A binder for the flagellar protein FliT from Clostridium faces a mixed chemical problem: the site's helices display nonpolar side chains among charged ones, so the greasy patches must be covered without leaving buried charges unpaired.

The target sequence was: MNLEELFKEYKDISLNIIKVLEDDIVEQLGSEFEKRNKILEEIARRNENKDVIRQLYEVYDLFRIDEEMQLKLQKSMNDVKSELVKIKKRKEANKSYNNINARSVYLSKKI

The starting minibinder, 89 residues long, was: SNPPPFFPVDDIKNGGAQVLLDIGNILIVPRMIIAKLEERRENGEDSPADQAIAESILDKIDEMEAGEEGAISPAELLEILKKILKELE

A model of the two together, with the target as the first chain:
């Protein structure tokens, strides 16, 4: 593939990652990132001038697309953390602080 | 976080593309762990260890995201998460 075709494929994969994140189909993320990595490795192997790479980034709108992808990843991580917080707090809400859960409360205060 | 490098190509040379792959997998494995812990609760099989697992994963994600020197890397966290998942079966 020529360099423009590589950058187009990079764009297409990155847009698909954004769609996968928006649709919450996270089981597809690993394969999409692997495809993205292979394209980036090929681009890196070409060892092009940074000005050429920057120009292609601008032509394909990749600065914005990369930023959007990172924001979607952060949102997905925050969703995971929210679910873990719910699990962490379940027994605290339902049980006396002073009984069998004394060890559990100690562990949850480990900071 | 800091502004990303302009070019993911430079990130590949410094291992950055592997970091994004590891983060993608970090989104998958904790969800599988959460599903297992929820299944245990629904079956009446949950225990205080389940809360401790959730707290430990939370603390490690926060440590990784803070990015301080000596903080757990995405690759290290992923290995711990896989080990936890294997123990939950």
């Amino acid at each position: 593939m020529n360099l423009e075709e590589l950058f187009k494929e990079y764009k297409d994969i990155s847009l698909n990652i954004i769609k996968v994140l928006e649709d919450d189909i996270v089981e597809q993320l690993g394969s999409e990132f692997e495809k993205r990595n292979k394209i980036l490795e090929e681009i890196a192997r070409r060892n092009e001038n940074k000005d050429v790479i920057r120009q292609l980034y601008e032509v394909y709108d990749l600065f914005r697309i990369d930023e959007e992808m990172q924001l979607k990843l952060q949102k997905s991580m925050n969703d995971v953390k929210s679910e873990l917080v719910k699990i962490k707090k379940r027994k605290e809400a339902n049980k006396s602080y002073n009984n069998i859960n004394a060890r559990s409360v100690y562990l949850s205060k480990k900071i | 976080s800091n502004p990303p490098p302009f070019f993911p190509v430079d990130d590949i040379k410094n291992g950055g593309a592997q970091v994004l792959l590891d983060i993608g997998n970090i989104l998958i494995v904790p969800r599988m762990i959460i599903a297992k812990l929820e299944e245990r609760r629904e079956n009446g099989e949950d225990s205080p260890a389940d809360q401790a697992i959730a707290e430990s994963i939370l603390d490690k994600i926060d440590e990784m995201e803070a990015g301080e020197e000596g903080a757990i890397s995405p690759a290290e966290l992923l290995e711990i998460l896989k080990k936890i998942l294997k123990e939950l079966e």

All structures and binding effects here were predicted from computer models, not measured. Each round mutated the baseline, the best binder so far. Target residues are marked as FliT's; all others belong to the binder.

Round 1 put leucine in place of both Arg31 and Ile34 in helix 2, and lysine in place of Ala54 in helix 3: by prediction, a far worse binder. Arg31 had formed a salt bridge with FliT's Asp24, while Ile34 and Ala54 had covered FliT's Leu84 and Ile87. The mutant could not be placed reliably, leaving its contacts unknown.

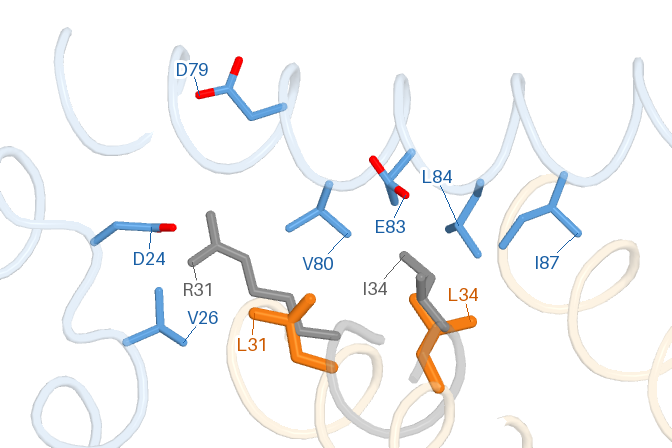
Leucines in place of Arg31 and Ile34 near FliT's Asp24 and Leu84, with old side chains gray, new ones orange and target residues blue. In every panel, a dashed line is a polar contact in that particular model; some don't hold up in repeat predictions, and the text doesn't count them.

Think of round 2, glutamine in place of Phe7 and methionine in place of both Val9 and Gln51, as neutral for predicted binding. Position 7, in the opening loop, let go of FliT's Arg54, but Phe6 reached FliT's Ile53 and Tyr57, perhaps compensating. Both methionines kept their predecessors' partners.

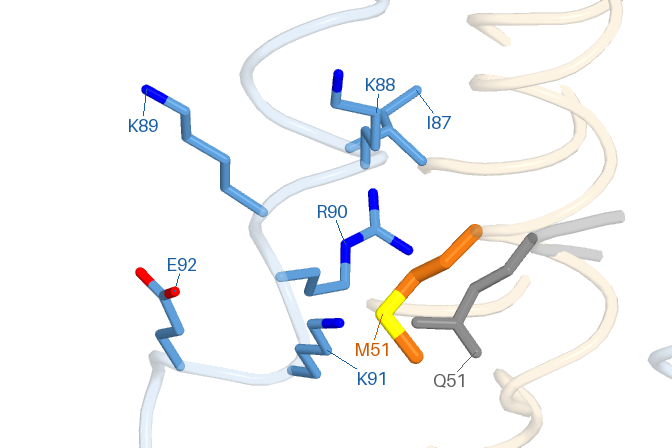
Methionine in place of Gln51, near FliT's Lys88, Arg90 and Lys91.

With threonine in place of Phe7 and alanine in place of Pro8, round 3's binder was computed to be comparable to the baseline. Position 7 moved from FliT's Arg54 to its Tyr57 and Phe63, and Ala8 added a backbone hydrogen bond to that tyrosine, without evident benefit.

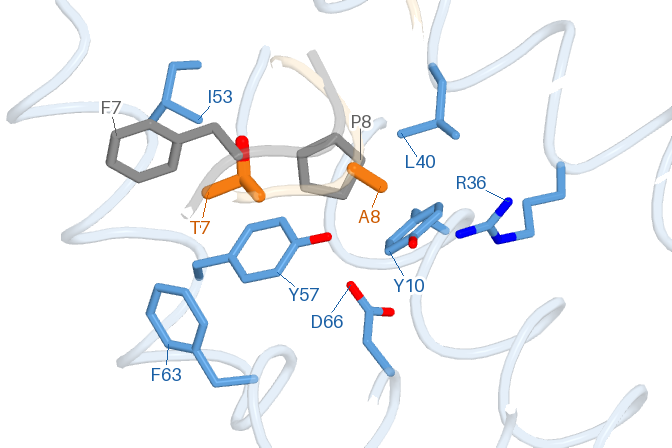
Threonine and alanine in place of Phe7 and Pro8, near FliT's Tyr57 and Phe63.

As I read the prediction, round 4's aspartate in place of Phe6 and threonine in place of Phe7 made little difference. Asp6 gained a salt bridge with FliT's Arg54, possibly offset by Leu20 and Leu21 slipping off FliT's Phe33.

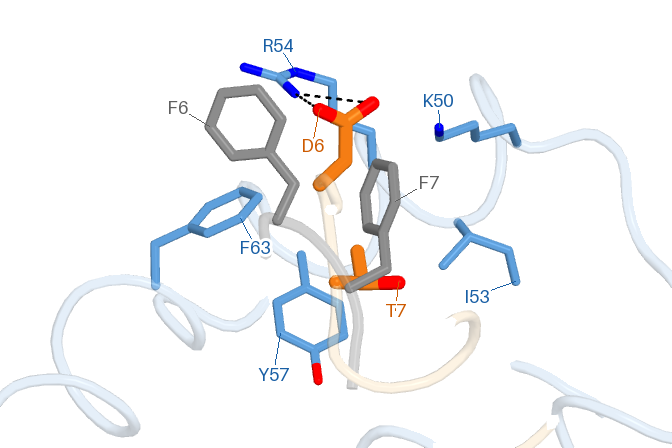
Aspartate and threonine in place of Phe6 and Phe7, near FliT's Arg54 and Tyr57.

In round 5, alanine in place of both Pro5 and Pro30 was predicted to leave the binder far better able to bind, and this became the baseline. Position 5 had no stable partner before or after, and position 30 loosened against FliT's Val80, so contacts did not explain the gain. Proline lacks the amide hydrogen that helices use for hydrogen bonding, and its removal may have steadied helix 2.

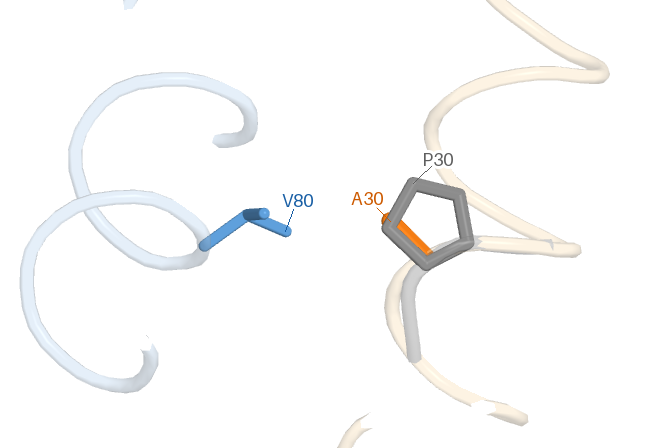
Alanine in place of Pro30, beside FliT's Val80.

Round 6 tried threonine in place of Asp10, tyrosine in place of Leu20 and serine in place of Ile28, and modelled binding paralleled the baseline. Tyr20 stayed on FliT's Phe33 and added a hydrogen bond to its Gln70, but little Ser28 only grazed FliT's Val26 and Glu27, perhaps cancelling any benefit.

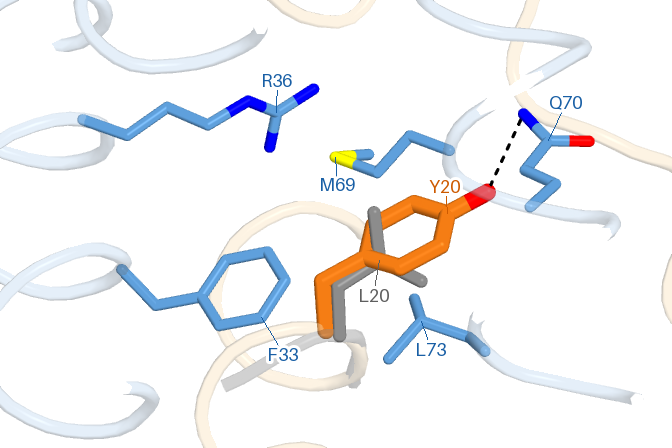
Tyrosine in place of Leu20, near FliT's Phe33, Gln70 and Leu73.

Round 7 put glutamine in place of Asp46 and leucine in place of Ser47: probably a neutral change, as computed. This loop had scarcely reached the target, and neither new residue engaged it.

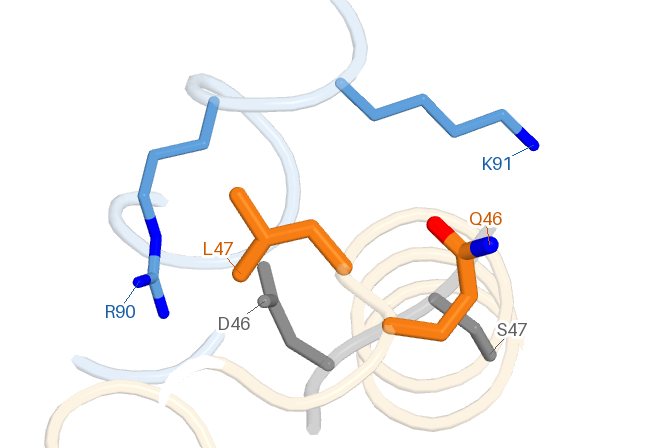
Glutamine and leucine in place of Asp46 and Ser47, with FliT's Arg90 and Lys91.

Consider round 8, histidine in place of Asn25 and aspartate in place of Gln51, neutral for expected binding. His25 settled against FliT's Gly30, while position 51 drew back from FliT's Lys88 and Lys91. Opposite charges nearby did not guarantee a salt bridge.

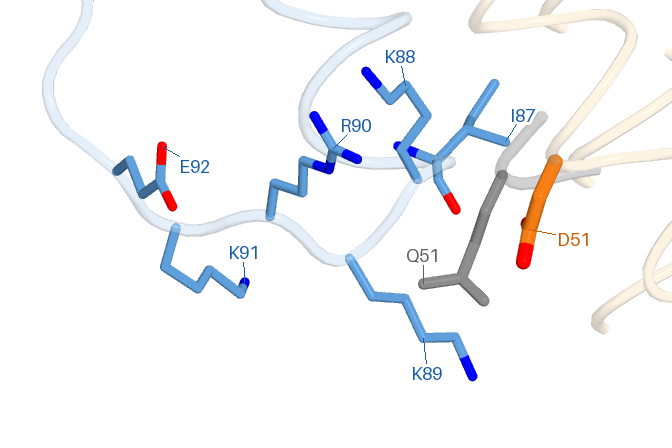
Aspartate in place of Gln51, near FliT's Ile87 and Lys88.

With glycine in place of Asp10, glutamate in place of Ile28 and phenylalanine in place of Leu37, round 9 gave a predicted match for the baseline. Position 28 traded contact with FliT's Val26 for a hydrogen bond to the backbone of its Gly30. Phe37 covered FliT's Ile87, as leucine had.

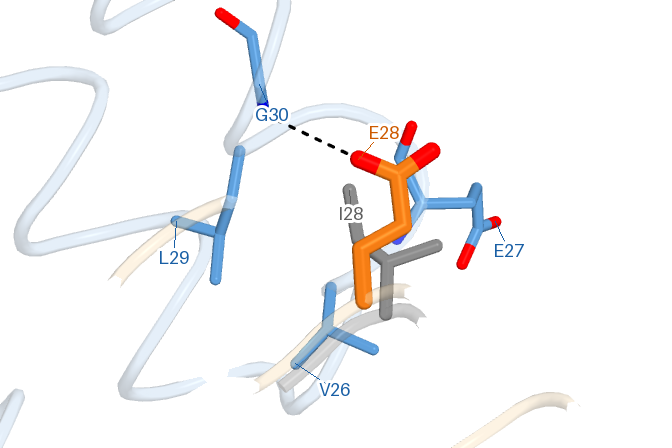
Glutamate in place of Ile28, near FliT's Glu27 and Gly30.

On my reading, round 10's phenylalanine in place of Asp50 and tyrosine in place of Ile61, both in helix 3, were a loss for predicted binding. Phe50 found no lasting partner, and Tyr61 kept isoleucine's neighbors, FliT's Met77 and Lys81. The ring may have fitted less comfortably, though the contacts gave no clear cause.

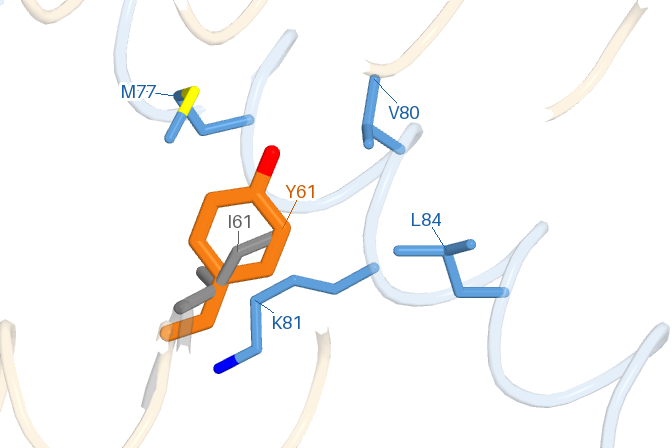
Tyrosine in place of Ile61, near FliT's Met77 and Lys81.

In round 11, phenylalanine in place of Ile23 and tyrosine in place of both Gly24 and Ile61 were expected to leave the binder much less able to bind. Tyr24 made new hydrogen bonds to FliT's backbone at Val26 and Leu29, but the binder shifted and Leu21 lost FliT's Gly30 and Glu34. A ring where glycine had left room plausibly displaced helix 2, although Tyr61 was again a suspect.

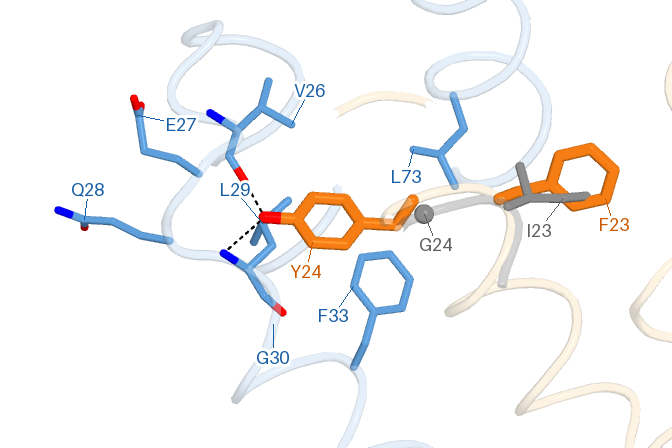
Phenylalanine and tyrosine in place of Ile23 and Gly24, near FliT's Val26, Leu29 and Phe33.

Round 12 tried phenylalanine in place of Leu21 and glutamate in place of Ala54, and computed binding fell far below the baseline. Phe21 lost FliT's Gly30, Glu54 lost its Leu84 and Lys88, and Ile34 and Leu37 came off its Ile87. A carboxylate is costly to bury and may have disrupted that largely nonpolar patch.

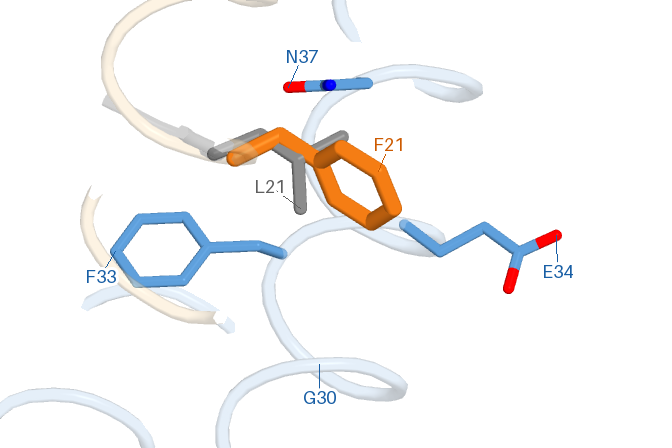
Phenylalanine in place of Leu21, near FliT's Gly30, Phe33 and Glu34.

Round 13 put leucine in place of Ile26, lysine in place of Ile28 and tryptophan in place of Ala54: by prediction, a worse binder. Leu26 gained closer contact with FliT's Met77, while Lys28 lost its Val26. Trp54 lay on FliT's Leu84 and Ile87, but Ile34 lost much of its footing, suggesting that the large ring crowded it out.

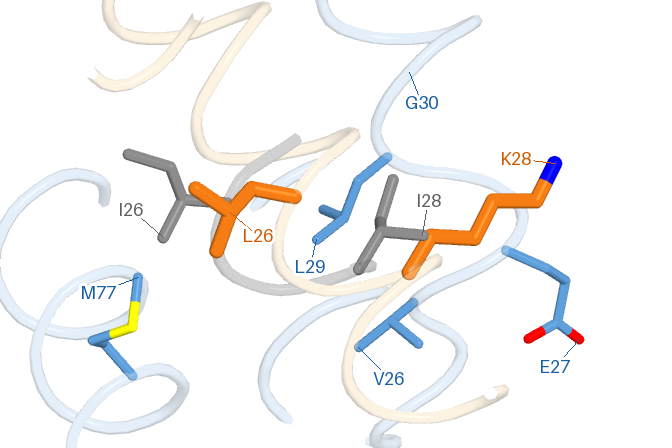
Leucine and lysine in place of Ile26 and Ile28, near FliT's Met77 and Glu27.

Think of round 14, threonine in place of Phe7, alanine in place of Pro8 and arginine in place of Glu38, as an upgrade to predicted binding; all three joined the baseline. Position 38, in helix 2, switched its salt bridge from FliT's Arg90 to its Glu83. Thr7 and Ala8 repeated their round 3 contacts, while Asp10 and the Ala5 backbone engaged FliT's Arg54. Since that pair of mutations had been neutral, Arg38 may have mattered most, but the earlier baseline was different.

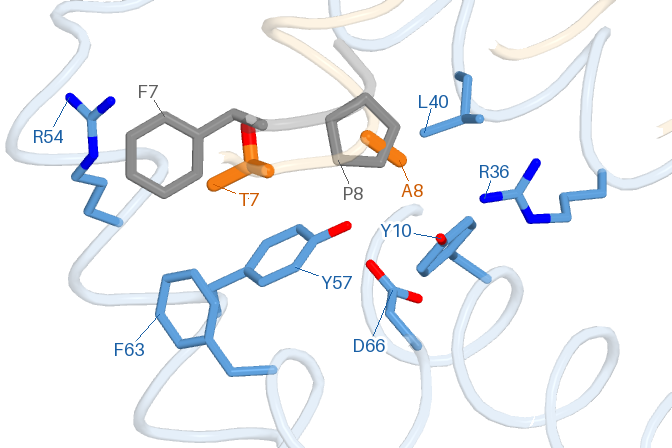
Threonine and alanine in place of Phe7 and Pro8, near FliT's Leu40, Arg54 and Tyr57.

With tyrosine in place of both Leu21 and Glu55, and glutamine in place of Leu58, round 15's binder was modelled as far weaker than the baseline. The tyrosines kept the old partners. Gln58 abandoned FliT's Lys81, Leu84 and Val85 for hydrogen bonds to its Lys88 and Tyr97, probably poor payment for lost nonpolar burial.

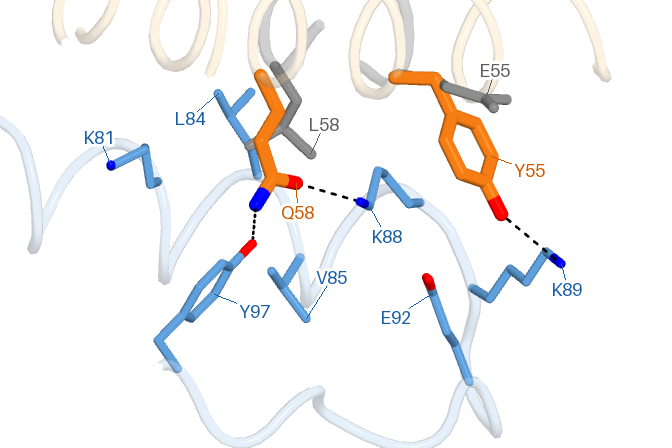
Tyrosine and glutamine in place of Glu55 and Leu58, near FliT's Leu84, Lys88 and Tyr97.

As I see it, round 16's phenylalanine in place of both Ile34 and Pro74, with methionine in place of Ile57, was a large loss for computed binding. Met57 stayed on FliT's Leu84, and Phe74 in helix 4 reached its Tyr106. Phe34, however, lost FliT's Ile87, hinting that a flat ring could not stand in for branched isoleucine.

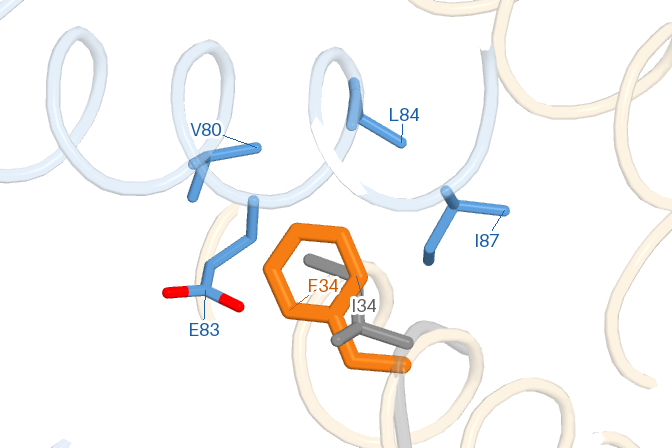
Phenylalanine in place of Ile34, near FliT's Val80, Leu84 and Ile87.

In round 17, proline in place of Ala5, glutamate in place of Asp10 and phenylalanine in place of Leu37 were predicted to leave the binder about as able to bind. All kept their partners, and Glu10 added a salt bridge with FliT's Lys50. Proline's harmless return suggested that round 5's gain had come mainly from Ala30.

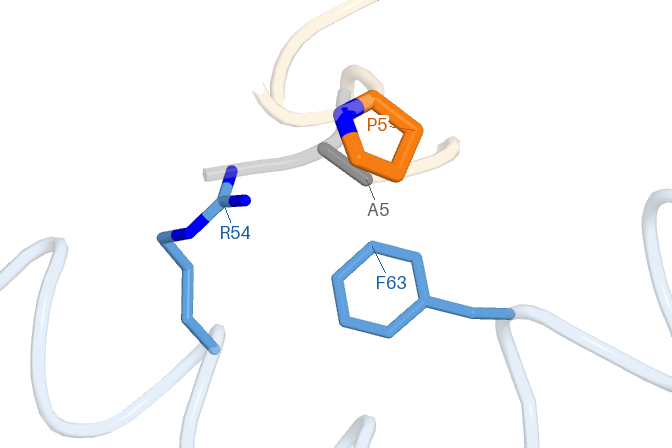
Proline in place of Ala5, near FliT's Arg54 and Phe63.

Round 18 tried glutamate in place of Ile23 and tryptophan in place of Met64, and modelled binding underperformed the baseline. Position 23 lost its nonpolar contact with FliT's Tyr106. Trp64 settled on FliT's Met77 while Ile26 came off it, so the ring may merely have displaced an existing contact.

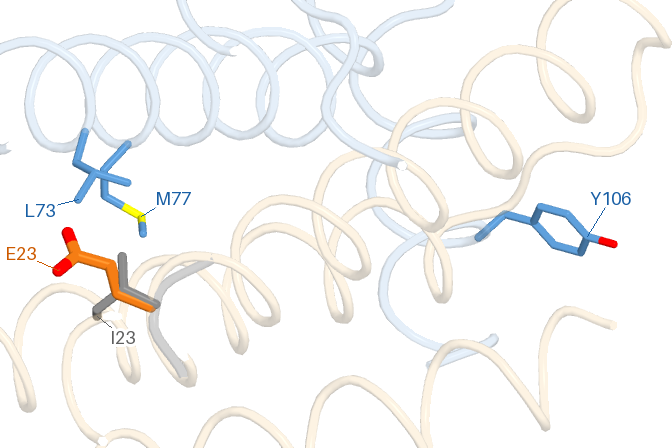
Glutamate in place of Ile23, near FliT's Leu73, Met77 and Tyr106.

Round 19 put valine in place of Ala17, methionine in place of Leu21 and glycine in place of Ile23: a far worse binder, as computed. Position 17 lost its backbone hydrogen bond to FliT's Asn37, Met21 left its Gly30, and Gly23 no longer reached its Tyr106. Valine and glycine are also poorer helix formers than the residues they replaced, which may have loosened helix 2.

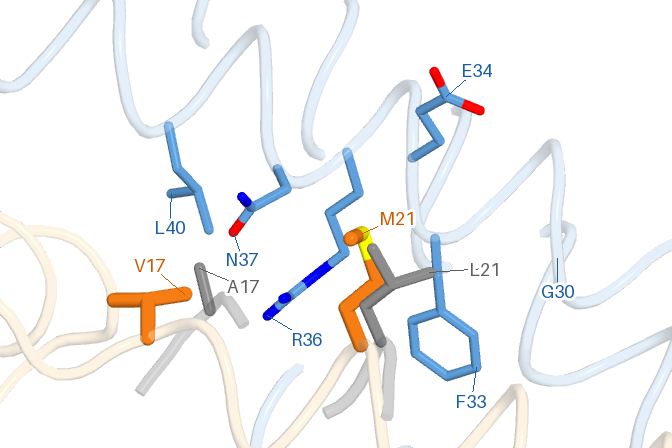
Valine and methionine in place of Ala17 and Leu21, near FliT's Phe33 and Asn37.

The best design came from round 14, carried Ala5, Thr7, Ala8, Ala30 and Arg38, and was predicted to bind far better than the start.

Its sequence was: SNPPAFTAVDDIKNGGAQVLLDIGNILIVARMIIAKLRERRENGEDSPADQAIAESILDKIDEMEAGEEGAISPAELLEILKKILKELE

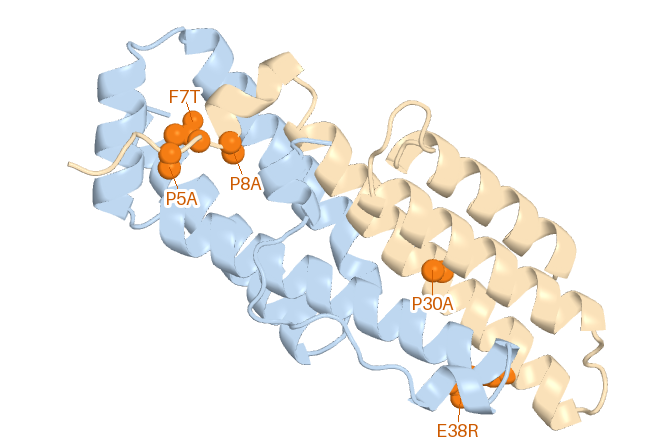
The final complex, with FliT pale blue, the binder pale orange and side chains changed from the start as orange spheres.

The predictions favored an aliphatic face on helices 2 and 3: Leu21 against FliT's Gly30 and Phe33, Ile23 against its Tyr106, Ile61 against its Met77, and Ile34, small Ala54 and Leu58 around its Leu84. Every variant that altered one of these fared worse, although each carried other mutations too. Around that face, Asp10, Arg31, Arg38 and Asp62 offered complementary charges to FliT's Arg54, Asp24, Glu83 and Lys81, respectively.

The models also favored keeping proline out of the middle of helix 2, while tolerating variety in the loops near positions 7 and 46 and at positions 10, 37 and 51. They argued against bulky rings at 21, 24, 34, 54 and 61, and against polar or charged side chains at 23, 54 and 58, even when these made new contacts.